The site on this thioredoxin-dependent peroxiredoxin from Actinomycetota posed a mixed chemical problem. It is built mostly from loops, where hydrophobic side chains lie among charged residues and exposed backbone, so a binder has to cover the greasy groups without stranding the polar ones.

Target sequence: MRQGDLAPDFSLTDQNGQTQRLSSLLTNGPVVLFFYPAAMTSGCTKEACSFRDNASAFADFHAQRVGISMDDVAKQAEFSSQHNFDYPLLADTDGAVAKSYGVKRAIGLLKVKRTTFVINEDRTIRAVISSEFNMNAHVDQALAALAN

Starting minibinder, 93 residues: SYAKEKLKYYLKNPDDLISLLLKALIANEESRREMRAVYKVMSDEQRYNFIRDFMKAIKKENPKDLEDAYNHMLGFFSGEDRELVRKTFEEVR

Backbone model:
Amino acid sequence: MRQGDLAPDFSLTDQNGQTQRLSSLLTNGPVVLFFYPAAMTSGCTKEACSFRDNASAFADFHAQRVGISMDDVAKQAEFSSQHNFDYPLLADTDGAVAKSYGVKRAIGLLKVKRTTFVINEDRTIRAVISSEFNMNAHVDQALAALAN
Amino acid sequence: SYAKEKLKYYLKNPDDLISLLLKALIANEESRREMRAVYKVMSDEQRYNFIRDFMKAIKKENPKDLEDAYNHMLGFFSGEDRELVRKTFEEVR
């Protein structure tokens, strides 16, 4: 999945039990969709907290932050309640959305690649940020992509 | 021992061993403890192959991650194992 590709549409349940559809979210502005390997790990917590702490910067671009992992709704709810996340955390429990975005691993390493997609209102991918180790790069580069 | 039994599993499942180190570097303390326990019972040859194969796996997935992984590994390993990390990084990069 690369810049300029059409982002696959999806409908998933968030941590509050609400259905979120990508194409519906995009009617309100760009979506910053960040895939993380596992809720409540130190790396995923740092990344998700960084997105939370930058809420106003994303709001300046009318951009919506959306987290996604293979954790179920209950785990996403626990993760969100522990850190007061102000954006949806989506439960991709079978990994079908991660697979459609090309970020699901079949074997060995963490099942989902730590990857952030900046998605324009027309569903085109504006930027792809891939880093397993630099948690702040996902926020910083997403904001940079929105500004350009 | 528990560590030796776990090593036997990881030798049969090398991708899970690579994942264990990744989790130890960026995810949780439980993985850090398990990785240290398993590593302690590895032979010198097993340690070399493991560290090299981990770096190769990271490079294959995303070359941009290799230097960051290396720096995390320098923080995780100590003594002679740091030198092994430096040696294998030079071989893989």
């Amino acid at each position: 999945m690369r810049q300029g590709d059409l982002a696959p549409d999806f409908s998933l349940t968030d941590q509050n039990g609400q259905t979120q559809r990508l194409s519906s979210l995009l009617t309100n502005g760009p979506v910053v969709l960040f895939f993380y390997p596992a809720a409540m790990t130190s790396g995923c917590t740092k990344e998700a907290c960084s997105f939370r702490d930058n809420a106003s910067a994303f709001a300046d671009f009318h951009a919506q932050r959306v987290g996604i992992s293979m954790d179920d709704v209950a785990k996403q709810a626990e993760f969100s309640s522990q850190h007061n996340f102000d954006y949806p955390l989506l439960a991709d429990t079978d990994g079908a959305v991660a697979k459609s975005y090309g970020v699901k691993r079949a074997i060995g390493l963490l099942k989902v690649k730590r990857t952030t997609f900046v998605i324009n209102e027309d569903r085109t991918i504006r930027a792809v940020i891939s880093s397993e180790f630099n948690m702040n790069a996902h926020v910083d580069q997403a904001l940079a992509a929105l500004a350009n | 021992s528990y560590a030796k039994e776990k090593l036997k599993y990881y030798l049969k499942n090398p991708d899970d061993l690579i994942s264990l180190l990744l989790k130890a570097l960026i995810a949780n303390e439980e993985s850090r403890r398990e990785m240290r326990a398993v590593y302690k019972v590895m032979s010198d040859e097993q340690r070399y192959n493991f560290i090299r194969d981990f770096m190769k796996a990271i490079k294959k997935e995303n070359p941009k991650d290799l230097e960051d992984a290396y720096n995390h590994m320098l923080g995780f390993f100590s003594g002679e194992d740091r030198e092994l990390v430096r040696k294998t990084f030079e071989e893989v990069r």

The binder met the target mainly through its helices 2, 4 and 5. All structures and binding outcomes here were computed rather than measured.

## Leu22Tyr

Leu22, in binder helix 2, lay against the target's Leu110 and Phe133. In this model, Leu22Tyr appeared to leave the binder about as good at binding as before, and the starting design remained the running best. The tyrosine added contact with target Leu109 and a hydrogen bond to Glu132, perhaps only repaying the cost of desolvating its hydroxyl.

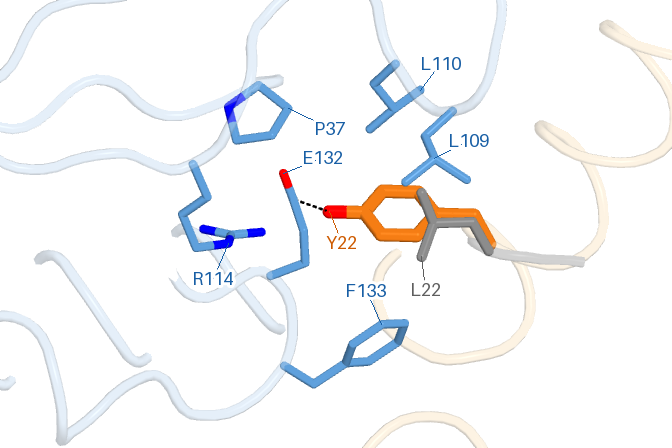
Leu22Tyr, with the old side chain gray, the new one orange, and target residues including Leu109, Leu110, Glu132 and Phe133 blue. In every panel, a dashed line is a polar contact in that particular model; the discussion ignores those that don't recur across predictions.

## Asp15Tyr and Ala69Tyr

Asp15 in binder helix 2 touched target Ile107 and Gly108, while Ala69 in helix 5 touched target Phe133. My guess from the prediction was that the two tyrosines greatly weakened binding. The binder could not be placed reliably, so crowding by either ring was only a possibility.

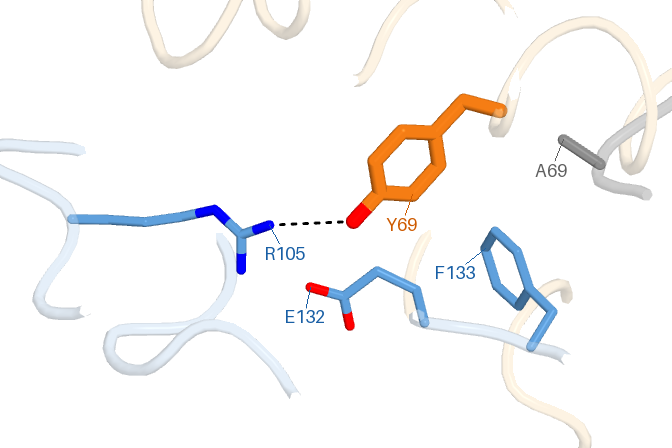
Ala69Tyr with target Arg105, Glu132 and Phe133.

## Glu61Tyr and Asn62Thr

Glu61 in binder helix 4 formed salt bridges with target Arg105 and Lys113 and touched Leu109. The next loop residue, Asn62, hydrogen-bonded to the backbone of target Ser130. With Glu61Tyr and Asn62Thr in place, predicted binding fell sharply. No trustworthy complex emerged, and losing either polar anchor could have been responsible.

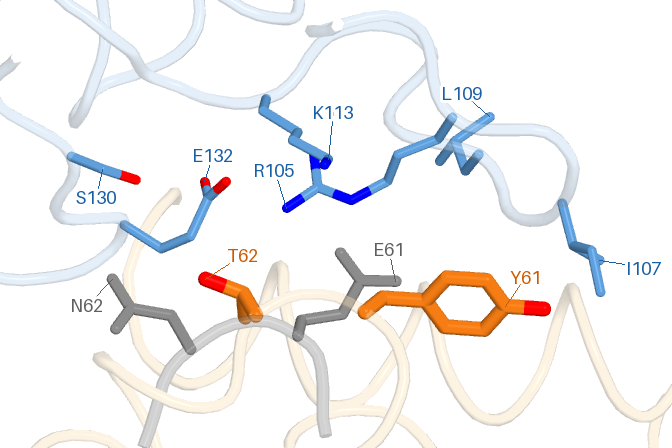
Glu61Tyr and Asn62Thr with target Arg105, Lys113 and Ser130.

## Glu61Ala

This substitution removed the binder carboxylate that paired with target Arg105 and Lys113. Computed affinity after Glu61Ala stood below that of the running best. The binding geometry was uncertain, but since alanine adds no bulk, lost charge pairing seemed a likelier cause than a clash.

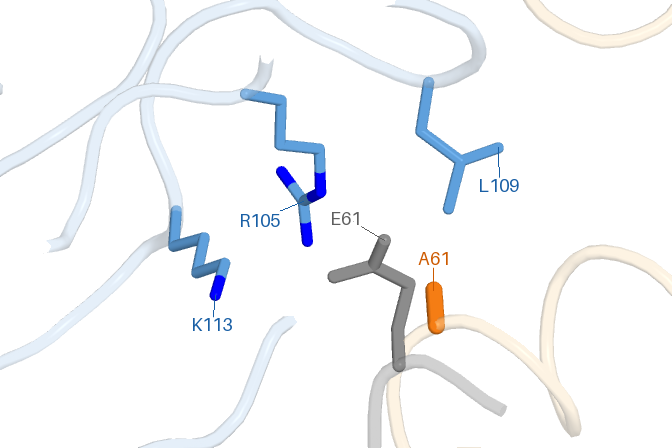
Glu61Ala with target Arg105, Leu109 and Lys113.

## Lys23Phe

Lys23 in binder helix 2 rested on target Leu110. In the model, Lys23Phe appeared to make binding neither better nor worse, and it was not kept. The ring held Leu110 and reached target Thr41, while binder Glu61 lost some packing against target Arg105, possibly an even trade.

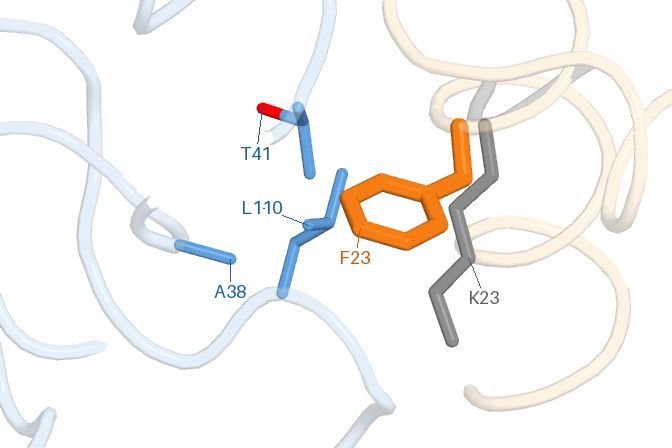
Lys23Phe with target Ala38, Thr41 and Leu110.

## Ile26Thr and Ala27Met

These neighbours in binder helix 2 made backbone hydrogen bonds to target Ser42 and Gly43. Ile26 also touched the target's Phe133 and Met135, and Ala27 its Thr41. My reading of the prediction was that Ile26Thr with Ala27Met greatly strengthened binding, and this variant became the running best.

Those contacts all survived, and Met27 additionally reached target Leu110. A flexible hydrophobic side chain plausibly filled space that alanine had left empty, though neither substitution was tested alone.

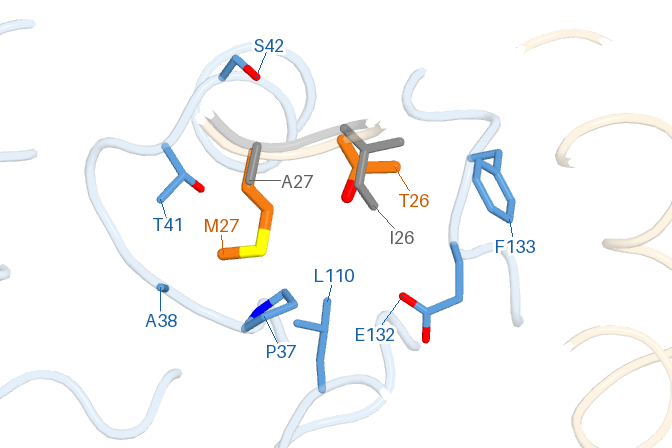
Ile26Thr and Ala27Met with target Thr41, Ser42, Leu110 and Phe133.

## Met27Thr and Asn62Thr

Binder Met27 now spanned target Thr41 and Leu110, and binder Asn62 still held the backbone of target Ser130. With threonine at both positions, modelled binding fell steeply.

Thr27 kept only a hydrogen bond to target Ser42, and Thr62 merely grazed target Arg105 and Leu109. Binder Thr26 lost its hydrogen bonds to the target, and binder Ile58 left target Phe133, suggesting that the interface had shifted as a whole.

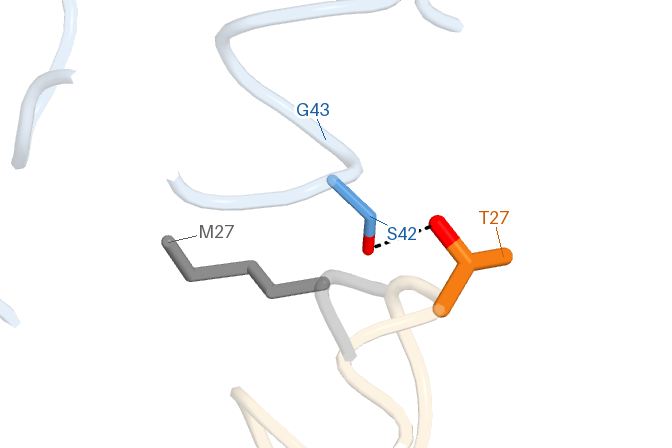
Met27Thr with target Ser42 and Gly43, the old binder superimposed on the new pose.

## Asp15Thr and Ala69Val

In the running best, Asp15 touched target Gly108 and Ala69 met target Phe133. Predicted affinity after Asp15Thr and Ala69Val stood far below that of the running best. There was no dependable structure to inspect. Valine may have been too bulky beside Phe133, and both β-branched replacements are less suited to helices than alanine.

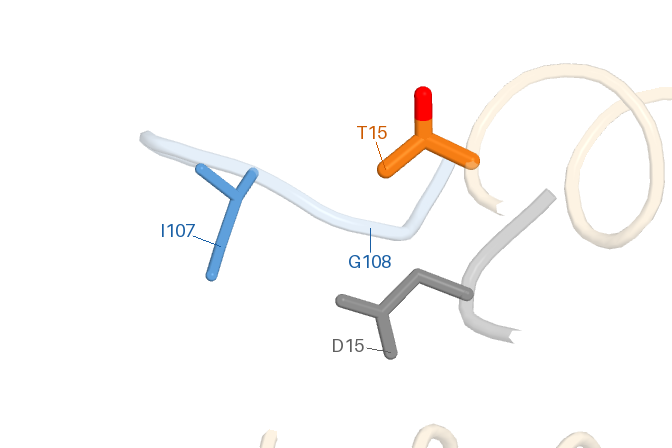
Asp15Thr with target Ile107 and Gly108.

## Ala69Phe

Here the only change was to the binder methyl group facing target Phe133. In this model, Ala69Phe appeared to leave the binder far worse at binding the target. Its placement was unresolved, but the result tied the loss to position 69, where I suspected there was no room for a ring.

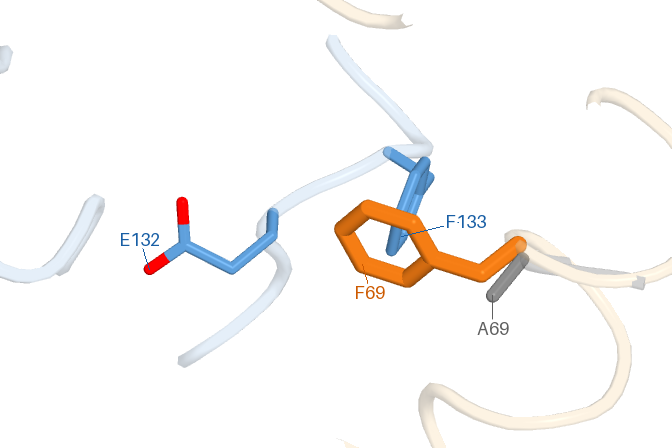
Ala69Phe with target Glu132 and Phe133, the variant superimposed on the earlier design's pose.

## Asn62Gln and Asp65Arg

Binder Asn62 bonded to the backbone of target Ser130. Asp65, in binder helix 5, did the same at target Glu132 and lay along Ser131 and Phe133. I took the computation to mean that Asn62Gln with Asp65Arg severely weakened binding. No convincing arrangement was found; longer side chains may have overshot these backbone groups, and arginine also reversed a charge.

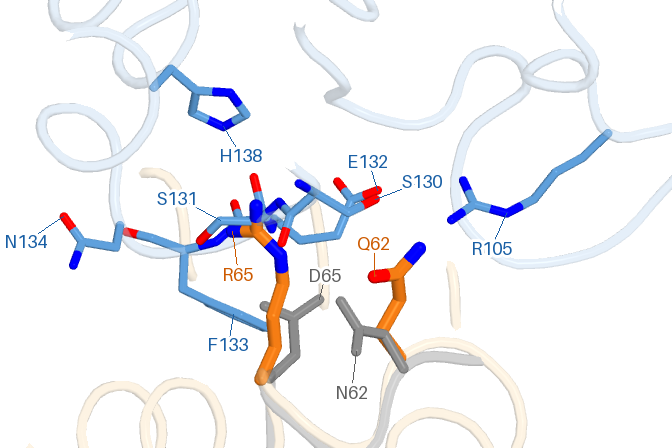
Asn62Gln and Asp65Arg with target Ser130 through Asn134, the variant overlaid on the earlier design's pose.

## Ser19Arg and Glu61Ile

Ser19 in binder helix 2 hydrogen-bonded to the backbone of target Leu109, while binder Glu61 paired with target Arg105. With Ser19Arg and Glu61Ile in place, expected binding dropped a long way. The complex was too uncertain to interpret, although isoleucine cannot form a salt bridge and arginine may have crowded the target loop.

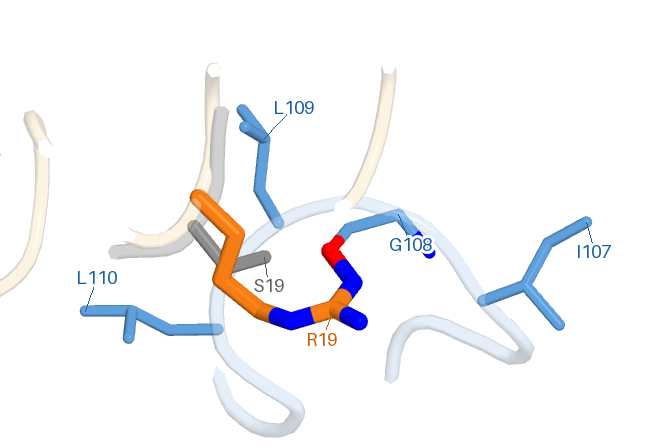
Ser19Arg with target Ile107 through Leu110.

## Ser19Asp and Ala57Lys

Binder Ser19 held the backbone of target Leu109, a residue that Ala57 in binder helix 4 only brushed. Computed affinity after Ser19Asp and Ala57Lys stood above that of the running best, and both were carried forward.

Asp19 hydrogen-bonded to the backbones of target Leu109 and Leu110, and binder Asp16 gained a bond to the Leu109 backbone, although binder Leu22 and Glu61 lost touch with that leucine. Lys57 made no consistent contact. A carboxylate accepting bonds from loop amides seemed the likelier explanation, but the substitutions were never separated.

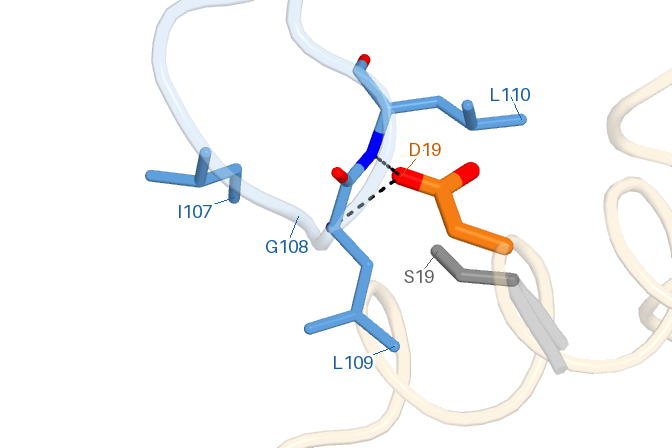
Ser19Asp with target Ile107, Gly108, Leu109 and Leu110.

## Glu61Thr

Binder Glu61 still paired with target Arg105, but also sat near the like charge of target Glu132. In the model, Glu61Thr appeared to make a much poorer binder. Threonine found no lasting partner, and binder Asp16 lost its hydrogen bond to target Leu109. The salt bridge was probably worth more than any relief from repulsion.

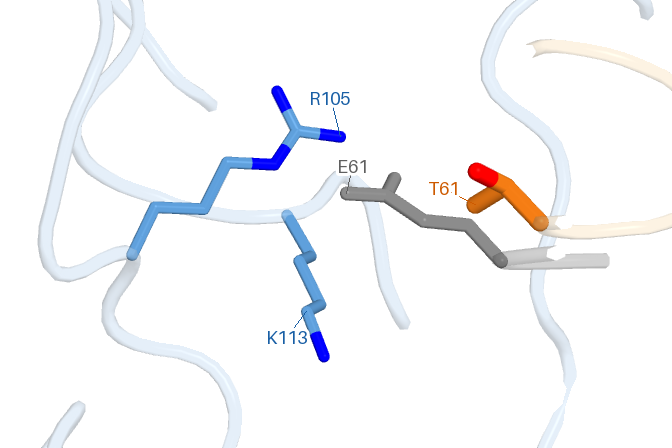
Glu61Thr with target Arg105 and Lys113.

## Phe54Ile and Ala69Asp

Phe54 in binder helix 4 only skimmed target Phe133, whereas binder Ala69 sat against it. My guess, going by the prediction, was that Phe54Ile with Ala69Asp weakened binding greatly. Without a reliable complex, I could not distinguish the cost of a charge beside the target's ring from disturbed packing within the binder.

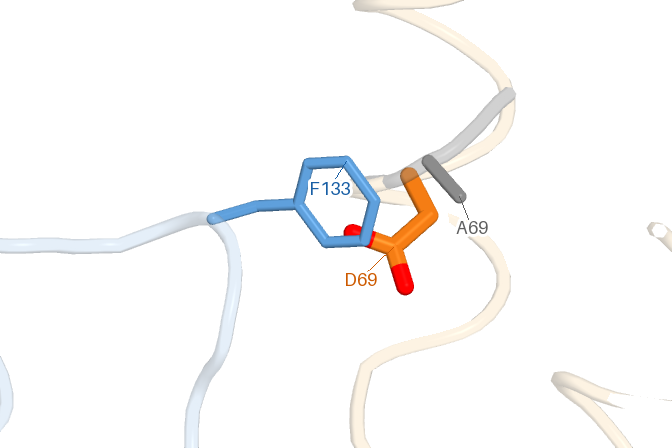
Ala69Asp with target Phe133, the variant superimposed on the earlier design's pose.

## Tyr10Pro and Lys23Phe

Tyr10 in binder helix 1 had no regular target contact, and binder Lys23 lay on target Leu109 and Leu110. With Tyr10Pro and Lys23Phe in place, predicted binding fell.

Phe23 touched target Thr41 and Leu110. Binder Tyr2 and Lys6 now met target Leu109, while binder Asp16 lost its hold there. Since Lys23Phe had been roughly neutral in the starting design, I suspected that proline had distorted helix 1.

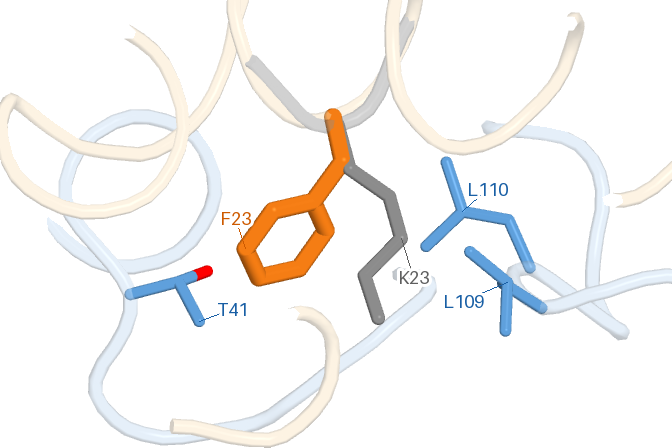
Lys23Phe with target Thr41, Leu109 and Leu110.

## Asp15His and Ala69Arg

Binder Asp15 touched target Ile107 at this stage, and binder Ala69 still faced target Phe133. Modelled affinity after Asp15His and Ala69Arg stood far below that of the running best. No credible binding mode emerged. The result fitted a need for a small residue at position 69, though the histidine may have contributed.

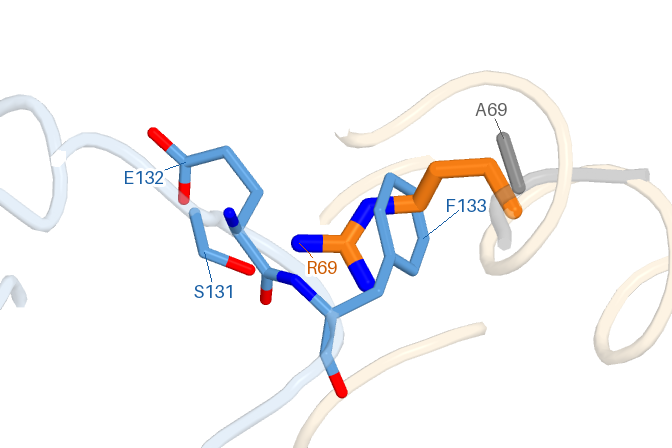
Ala69Arg with target Ser131, Glu132 and Phe133, the variant overlaid on the earlier design's pose.

## Ile18Arg

Ile18 in binder helix 2 had originally touched target Leu109 but had no persistent target contact in the running best. In this model, Ile18Arg appeared to leave the binder better at binding the target, and it was kept.

Arg18 lay near target Arg105, a pairing that should be repulsive, while binder Glu61 gained contact with target Lys113. These contacts did not readily explain the gain.

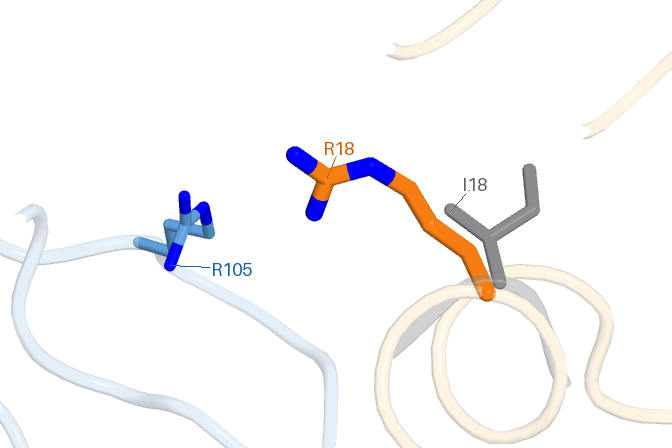
Ile18Arg with target Arg105.

## What the target wants

The best design overall carried Ile18Arg, Ser19Asp, Ile26Thr, Ala27Met and Ala57Lys. It was predicted to bind far better than the starting design, with a confidently modelled interface.

Final sequence: SYAKEKLKYYLKNPDDLRDLLLKALTMNEESRREMRAVYKVMSDEQRYNFIRDFMKKIKKENPKDLEDAYNHMLGFFSGEDRELVRKTFEEVR

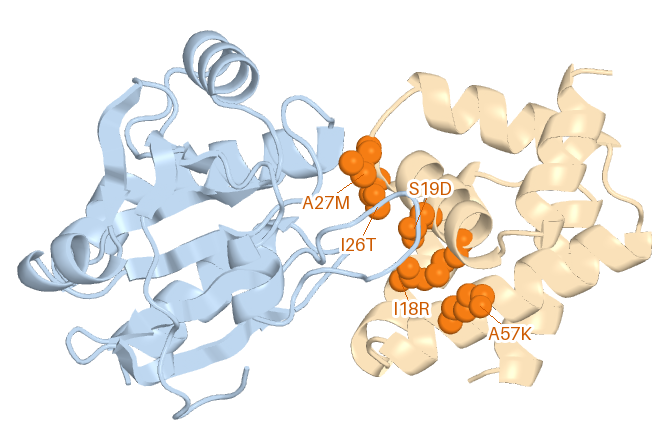
The final complex, with the target pale blue, the binder pale orange and side chains that differ from the start as orange spheres.

The predictions favored surrounding target Phe133 with binder Leu22, Leu25, Thr26, Ile58 and the helix 5 face of Asp65, Asp68, Ala69 and His72. Along helix 2, they favored aspartate at 19 for the backbone of target Leu109 and Leu110, and threonine at 26 with a long hydrophobic methionine at 27, where the binder's main chain bonded to target Ser42 and Gly43. Both preferences came from paired substitutions. Arginine was preferred to isoleucine at 18, for unclear reasons.

They also favored keeping binder Glu61 opposite target Arg105, and the short polar Asn62 and Asp65 against the target backbone, although those two were only changed in pairs. Proline in helix 1 was suspect, and new aromatic rings at 22 or 23 brought no predicted gain. The clearest things to avoid were removing the carboxylate at 61 and putting anything larger than alanine at 69.